# Edits to a minibinder against GTP pyrophosphokinase

The target is GTP pyrophosphokinase from Gammaproteobacteria.

Target sequence: MSQIETALAIALKAHKGQLDKAGVTYILHPLRIMGKMLNDRERVVAILHDVLEDSAYTAKNLLDEGISSEVVDAVQALTKEADAKGNTMSYQDYLIKVKANSLARKVKLADLEDNMDLSRLDTVTEKDLKRCEKYQKAKAFLLS

Starting binder sequence: SYEDMTKEEREELIREVEEGIVEKEEELEELEAAENSGEYEDEKEDLERAKVALSLMILKLRQYN

Folding the sequences together gives this model.
Amino acid sequence: MSQIETALAIALKAHKGQLDKAGVTYILHPLRIMGKMLNDRERVVAILHDVLEDSAYTAKNLLDEGISSEVVDAVQALTKEADAKGNTMSYQDYLIKVKANSLARKVKLADLEDNMDLSRLDTVTEKDLKRCEKYQKAKAFLLS
Amino acid sequence: SYEDMTKEEREELIREVEEGIVEKEEELEELEAAENSGEYEDEKEDLERAKVALSLMILKLRQYN
């Protein structure tokens, strides 16, 4: 089974039943990002980019399934770490971590573009607009 | 990493995480009871996300025990 096929199988299990902000099946988000990528390494990272954050999958699980260490490292860079009290690293520190990994950076840029697409929402709120402002700043930082 | 911890270290971390979940539940209850509760939607969302993250951390730790 190709690494792409393996990643798709993992992401389907990891995101089963998960919905996005518009109430649509979450799996369409990583699939859209995958479709924006230019090579298979980027596609595999895009498919898996939220798996460690949104599921009980671990980096070891991904390696054991045959996902390369380069891809797992990028997915780990894209994952916001939390401490035992549930406090996550600052968004700035997270973006610094992402920027330091070129594969993660490329995927994050596509992820931000997808998250900024408000056309899929029935109603656009002030909170949605504030979130887009945050994402525009994040994109500028990653491009700098 | 969780894999590199001893079973005792992982069990201690699980207990610490369980306490963290209780703390986040208490914070959420305080915000829900607040007079201007509707003004705290971002904070409530952050607390719910933290609770999910902690629950997943327990599941990950238990894979190694």
């Amino acid at each position: 089974m190709s690494q792409i096929e393996t990643a798709l199988a993992i992401a389907l299990k990891a995101h089963k039943g998960q919905l996005d902000k518009a109430g649509v099946t979450y799996i369409l988000h990583p699939l859209r990002i995958m479709g924006k990528m230019l090579n298979d390494r980027e596609r595999v990272v895009a498919i898996l980019h939220d798996v460690l954050e949104d599921s009980a999958y671990t980096a070891k699980n991904l390696l054991d399934e045959g996902i390369s260490s380069e891809v797992v490292d990028a997915v780990q860079a894209l994952t916001k770490e939390a401490d035992a009290k549930g406090n996550t690293m600052s968004y700035q520190d997270y973006l610094i971590k992402v920027k330091a990994n070129s594969l993660a950076r490329k995927v994050k840029l596509a992820d931000l573009e997808d998250n900024m697409d408000l056309s899929r929402l029935d109603t656009v709120t002030e909170k949605d607009l504030k979130r887009c402002e945050k994402y525009q700043k994040a994109k500028a930082f990653l491009l700098s | 990493s969780y894999e590199d911890m001893t079973k005792e270290e992982r069990e201690e971390l699980i207990r610490e995480v369980e306490e963290g979940i209780v703390e986040k539940e208490e914070e959420l209850e305080e915000l829900e009871a607040a007079e201007n509760s509707g003004e705290y939607e971002d904070e409530k969302e952050d607390l719910e996300r933290a609770k999910v993250a902690l629950s997943l951390m327990i599941l990950k730790l238990r894979q190694y025990n």

All structures and binding outcomes described here are computed, not measured.

## L56T+Q63W

The L56T+Q63W mutant seems, by prediction, to bind far less strongly than the starting design. On binder helix 2, L56 originally rests against target D54 and S55, while Q63 hydrogen-bonds to target N61 and the A56 backbone. Threonine offers less nonpolar surface and tryptophan lacks the amide, so either could be responsible. The mutant cannot be placed reliably.

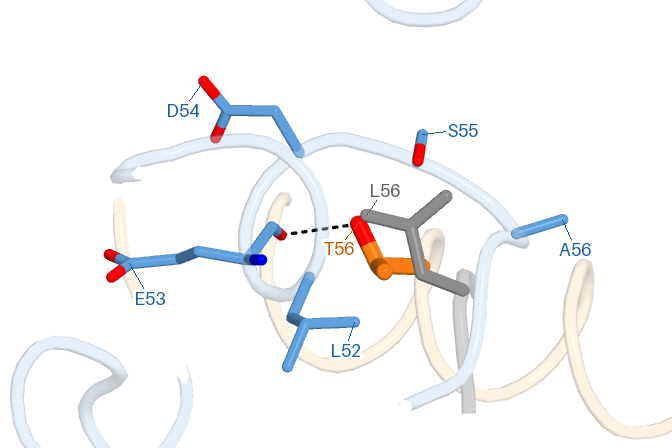
L56T near target L52, E53, D54, S55 and A56, with the old side chain gray, the new one orange and target residues blue. Here and below, any dashes link polar atoms that lie close in one sampled model; the text goes by what most predictions agree on, which may be fewer bonds.

## E45D+L56Q

For E45D+L56Q, predicted binding deteriorates sharply relative to the starting design. Shortening E45 on helix 2 may strain its salt bridge to target K127, while glutamine puts a polar group where leucine packed. The new contacts are too uncertain to test either idea.

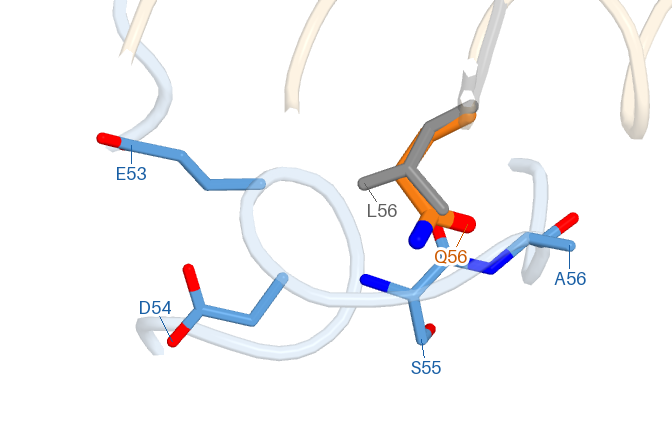
L56Q beside target E53, D54, S55 and A56.

## G20Y+A53N

The binder is changed by G20Y+A53N, and predicted binding is enhanced. Both original residues only graze the target. Y20 on helix 1 now lies against target K85, while N53 on helix 2 contacts target A82 and hydrogen-bonds to T88 and the G86 backbone. The larger side chains plausibly close gaps around this target loop.

Elsewhere, binder E41 and R49 gain salt bridges to target K127 and D54, respectively, although E23 loses its bridge to target K85, and V17 and L54 leave target A84. This mutant becomes the current lead.

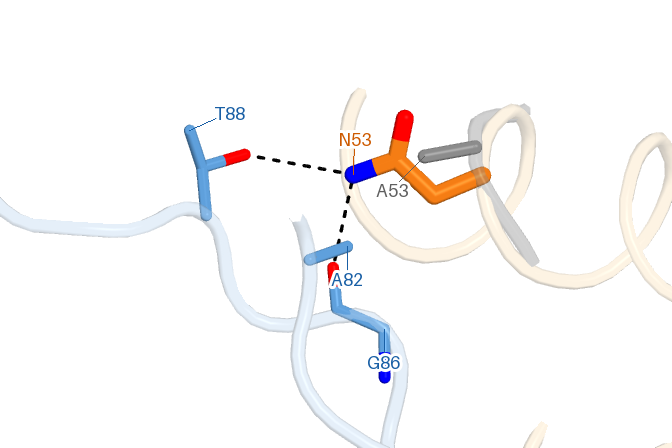
A53N with target A82, G86 and T88.

## R49T+L54D

With R49T+L54D installed, the binder is expected to prove far inferior to the current lead. These helix 2 edits remove the arginine paired with target D54 and put a charge where leucine covered target K85 and G86. Either may be costly, but no dependable bound arrangement emerges.

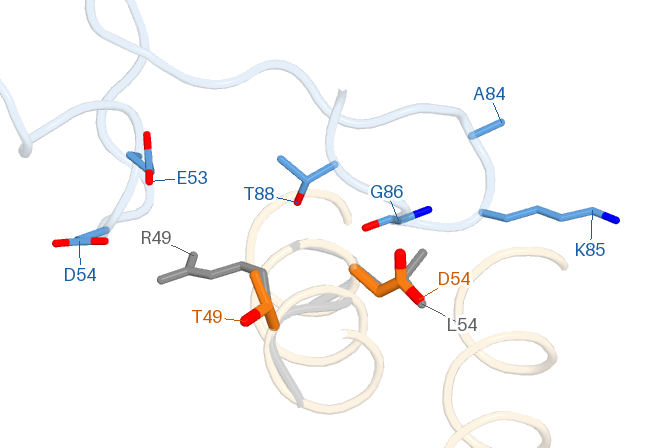
R49T+L54D overlaid on the earlier design's pose, with target E53, D54, A84, K85, G86 and T88.

## Y20N+L56N

Modelling suggests that Y20N+L56N binds much less strongly than the current lead. N20 still meets target K85 and adds a hydrogen bond to the A84 backbone. N56 keeps target S55 but loses D54. Binder K24 and N53 also lose hydrogen bonds to the target loop, so the damage may extend beyond the edited sites.

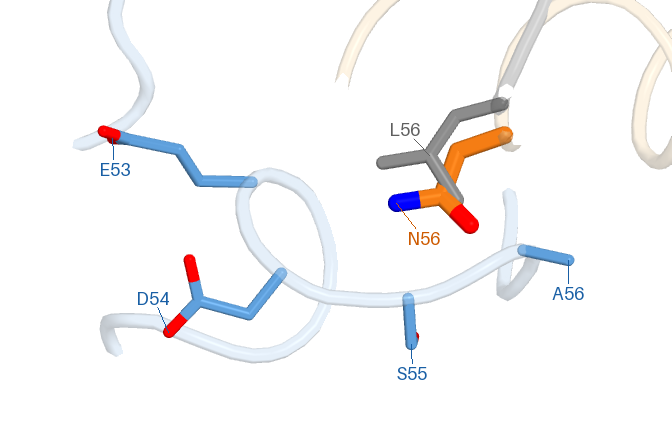
L56N beside target E53, D54, S55 and A56.

## V17A+M57R

For V17A+M57R, predicted binding improves on the current lead. M57 on helix 2 only skims the target loop, whereas R57 packs against target A84 and hydrogen-bonds to the D83 and A84 backbone. Arginine's long, donor-rich side chain suits exposed carbonyls. Position 17 on helix 1 has no lasting contact before or after, making R57 the likelier contributor, though neither edit is isolated. Both join the current lead.

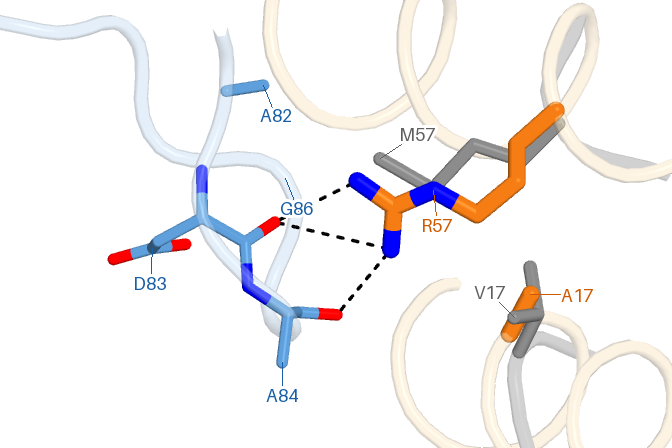
V17A+M57R with target A82, D83, A84 and G86.

## L56G+Q63T

Changing the binder by L56G+Q63T severely impairs predicted binding relative to the current lead. Glycine has no side chain to cover target D54 and S55, and threonine probably cannot match glutamine's reach to target A56 and N61. The mutant's placement is unresolved.

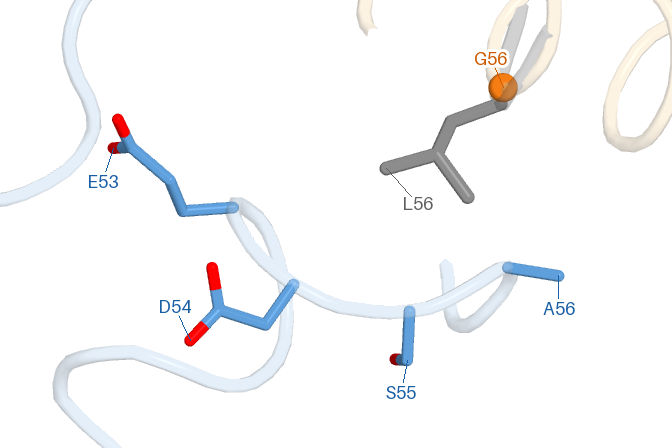
L56G beside target E53, D54, S55 and A56.

## A34K+R49E

With A34K+R49E, the binder is predicted to be far inferior to the current lead. Binder loop position 34 makes no steady contact in either form. R49 pairs with target D54 and bonds to the E53 backbone, whereas E49 hydrogen-bonds to target T88 instead. Reversing the charge beside these acidic residues is the likely problem.

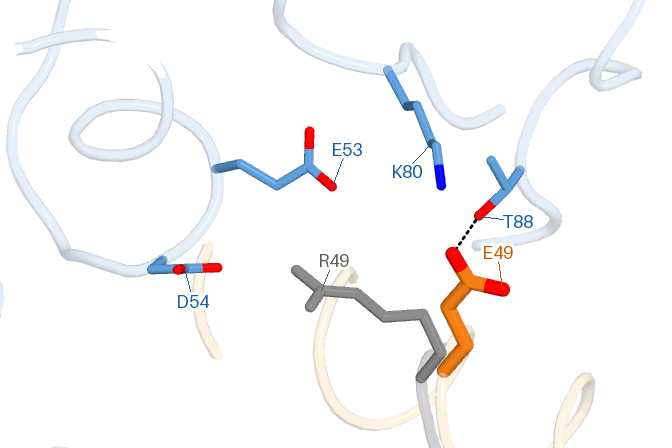
R49E with target E53, D54, K80 and T88.

## A50Q+L54Q

The A50Q+L54Q mutant appears in the computation to bind far more weakly than the current lead. On helix 2, A50 sits against target G86, and L54 against target K85 and G86. Glutamine may be too bulky for the first site and too polar for the second, although no trustworthy pose is available to confirm this.

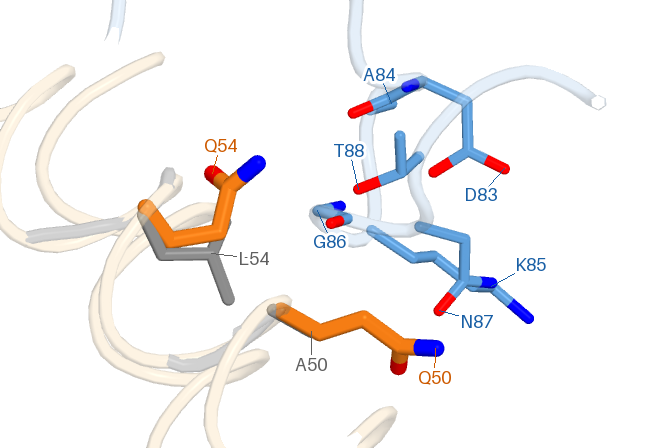
A50Q+L54Q overlaid on the earlier design's pose, with target D83 through T88.

## L56N+Q63T

For L56N+Q63T, computed binding deteriorates relative to the current lead. N56 retains target S55 but trades packing against D54 for a hydrogen bond to the E53 backbone, which binder R49 releases. T63 loses both of glutamine's hydrogen bonds. The new polar contact apparently does not compensate.

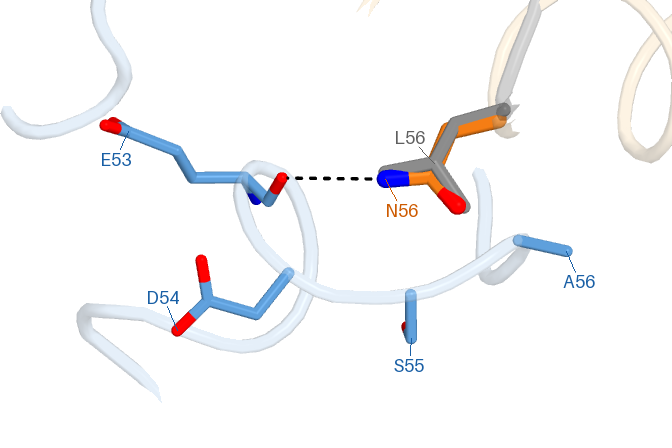
L56N near target E53, D54, S55 and A56.

## Y20N+Y64F

The binder is changed by Y20N+Y64F, with essentially no net effect on predicted binding. N20 keeps target K85 and replaces tyrosine's packing against A84 with a backbone hydrogen bond. At the end of helix 2, F64 meets target K60 as tyrosine does, suggesting that the hydroxyl is dispensable. The current lead is retained.

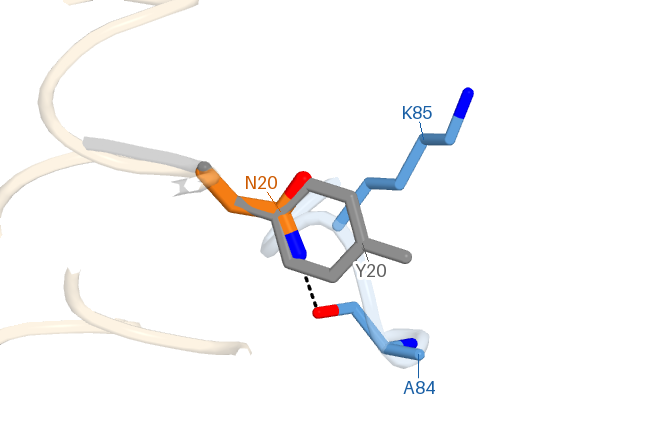
Y20N with target A84 and K85.

## L56W+Q63L

With L56W+Q63L installed, the binder is expected to fall far below the current lead. W56 covers target D54 and S55 and reaches A56, but L63 only brushes target A56 and lacks glutamine's hydrogen bonds. Binder R49 and Y64 also lose contacts. The missing amide, tryptophan's bulk or both may account for the drop.

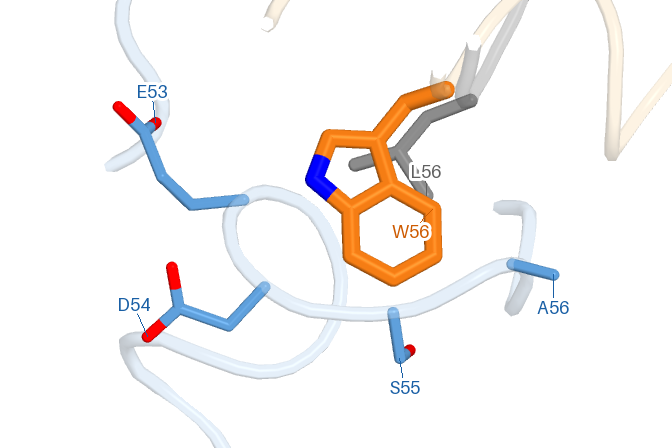
L56W beside target E53, D54, S55 and A56.

## Y20N+L56F

The Y20N+L56F mutant seems, as modelled, to bind about as strongly as the current lead. F56 preserves leucine's packing against target D54 and S55, and N20 again bonds to the target A84 backbone. This points to L56N as the liability in Y20N+L56N, although that mutant lacks V17A+M57R. Neither edit is kept.

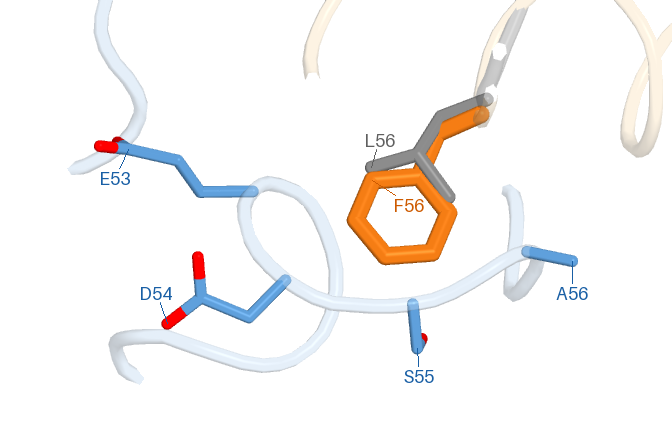
L56F beside target E53, D54, S55 and A56.

## R57L+K60N

For R57L+K60N, predicted binding falls steeply from the current lead. Leucine cannot reproduce arginine's hydrogen bonds to the target loop. Binder K60 on helix 2 lies along target A56 and T58 and bonds to the L52 backbone, a span probably too long for asparagine. No reliable complex is obtained.

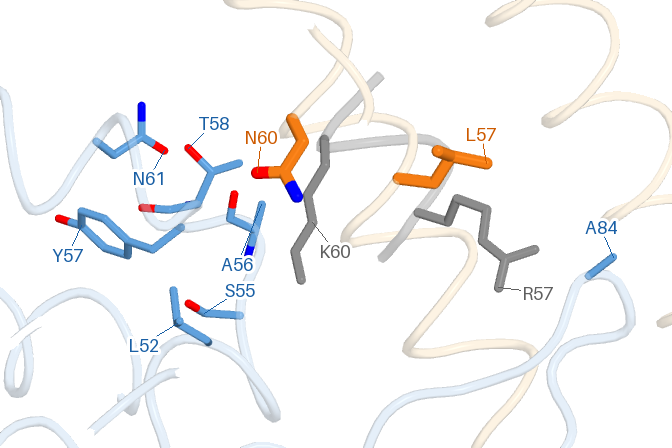
R57L+K60N overlaid on the earlier design's pose, with target residues including L52, A56, T58 and A84.

## Y20F+R57W

The binder receives Y20F+R57W, and predicted binding is greatly impaired against the current lead. F20 lacks only a hydroxyl, while W57 puts a rigid ring where arginine bonded to the backbone of target D83 and A84. The latter seems more disruptive, but the mutant's contacts cannot be established.

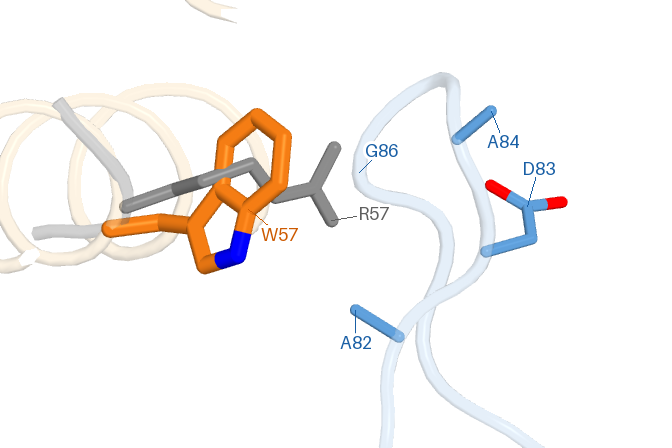
R57W overlaid on the earlier design's pose, with target A82, D83, A84 and G86.

## Y20D+R49N

With Y20D+R49N, the binder is predicted to be inferior to the current lead. D20 gains a salt bridge to target K85 but leaves A84. N49 gives up target E53 and D54 and only grazes G86 and T88. The new charge pair apparently does not offset these losses.

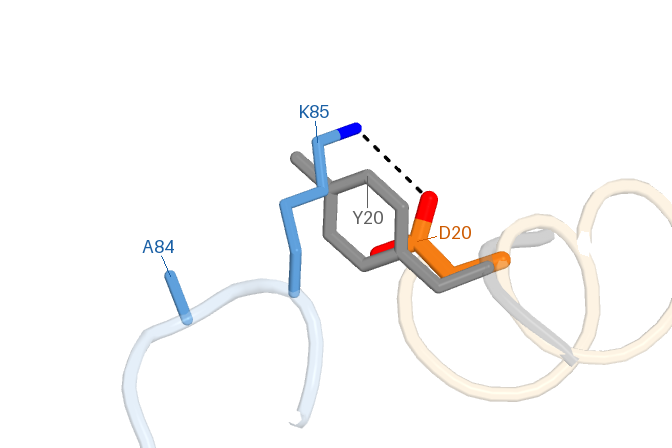
Y20D with target A84 and K85.

## Y20V+L59M

Computation suggests that Y20V+L59M binds less strongly than the current lead. V20 keeps target K85 but loses A84, without the backbone bond that asparagine supplies. On helix 2, M59 touches target A56 just as leucine does. A looser fit at the loop may matter, though methionine cannot be ruled out.

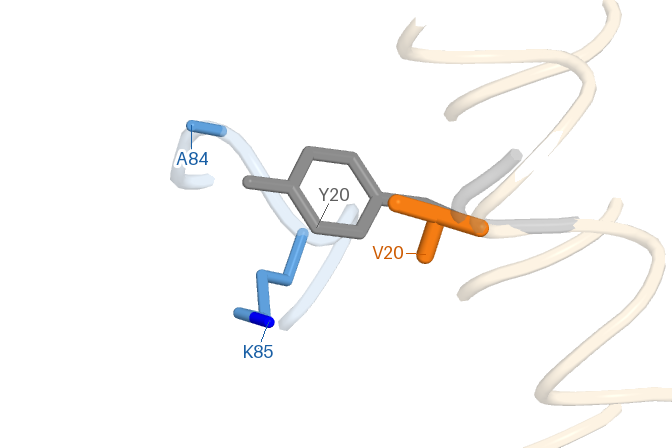
Y20V with target A84 and K85.

## E41D+K60F

For E41D+K60F, predicted binding deteriorates greatly relative to the current lead. Helix 2 position 41, without a steady contact beforehand, forms a salt bridge to target K127 as binder E45 loses its own. F60 still covers target A56 and T58 but cannot bond to the L52 backbone, and binder Q63 loses its hydrogen bonds too. Packing alone appears insufficient here.

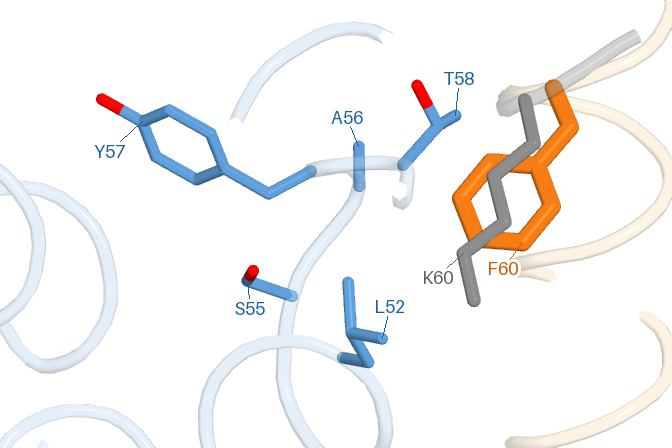
K60F with target L52, S55, A56, Y57 and T58.

## V17A+G20Y+A53N+M57R

The best design overall carries V17A+G20Y+A53N+M57R and is predicted to bind far better than the starting design, with a confidently modelled interface.

Final binder sequence: SYEDMTKEEREELIREAEEYIVEKEEELEELEAAENSGEYEDEKEDLERAKVNLSLRILKLRQYN

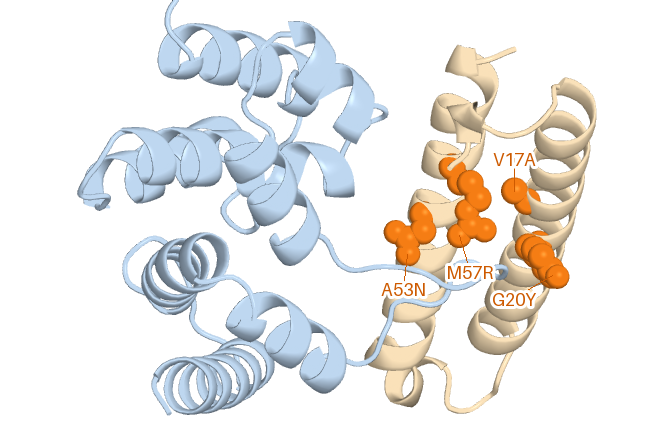
The final complex, with the target pale blue, the binder pale orange and side chains that differ from the start as orange spheres.

Because the edits come in pairs, preferences at single positions are inferences. Along the target loop from A82 to T88, the predictions favor hydrogen-bonding binder side chains, N53 and R57, beside a small A50 and a nonpolar L54. Binder position 20 does best when it engages both target A84 and K85, as tyrosine or asparagine can.

Along target L52 to N61, the predictions favor a positive R49 facing the acidic patch, leucine or phenylalanine at binder position 56, and leucine retained at 59. They also favor binder K60 and Q63, whose long polar side chains reach the target backbone. They disfavor acidic or short residues at binder position 49, polar replacements at 54, small or polar ones at 56, and hydrophobic or shortened side chains that give up the hydrogen bonds at 57, 60 and 63.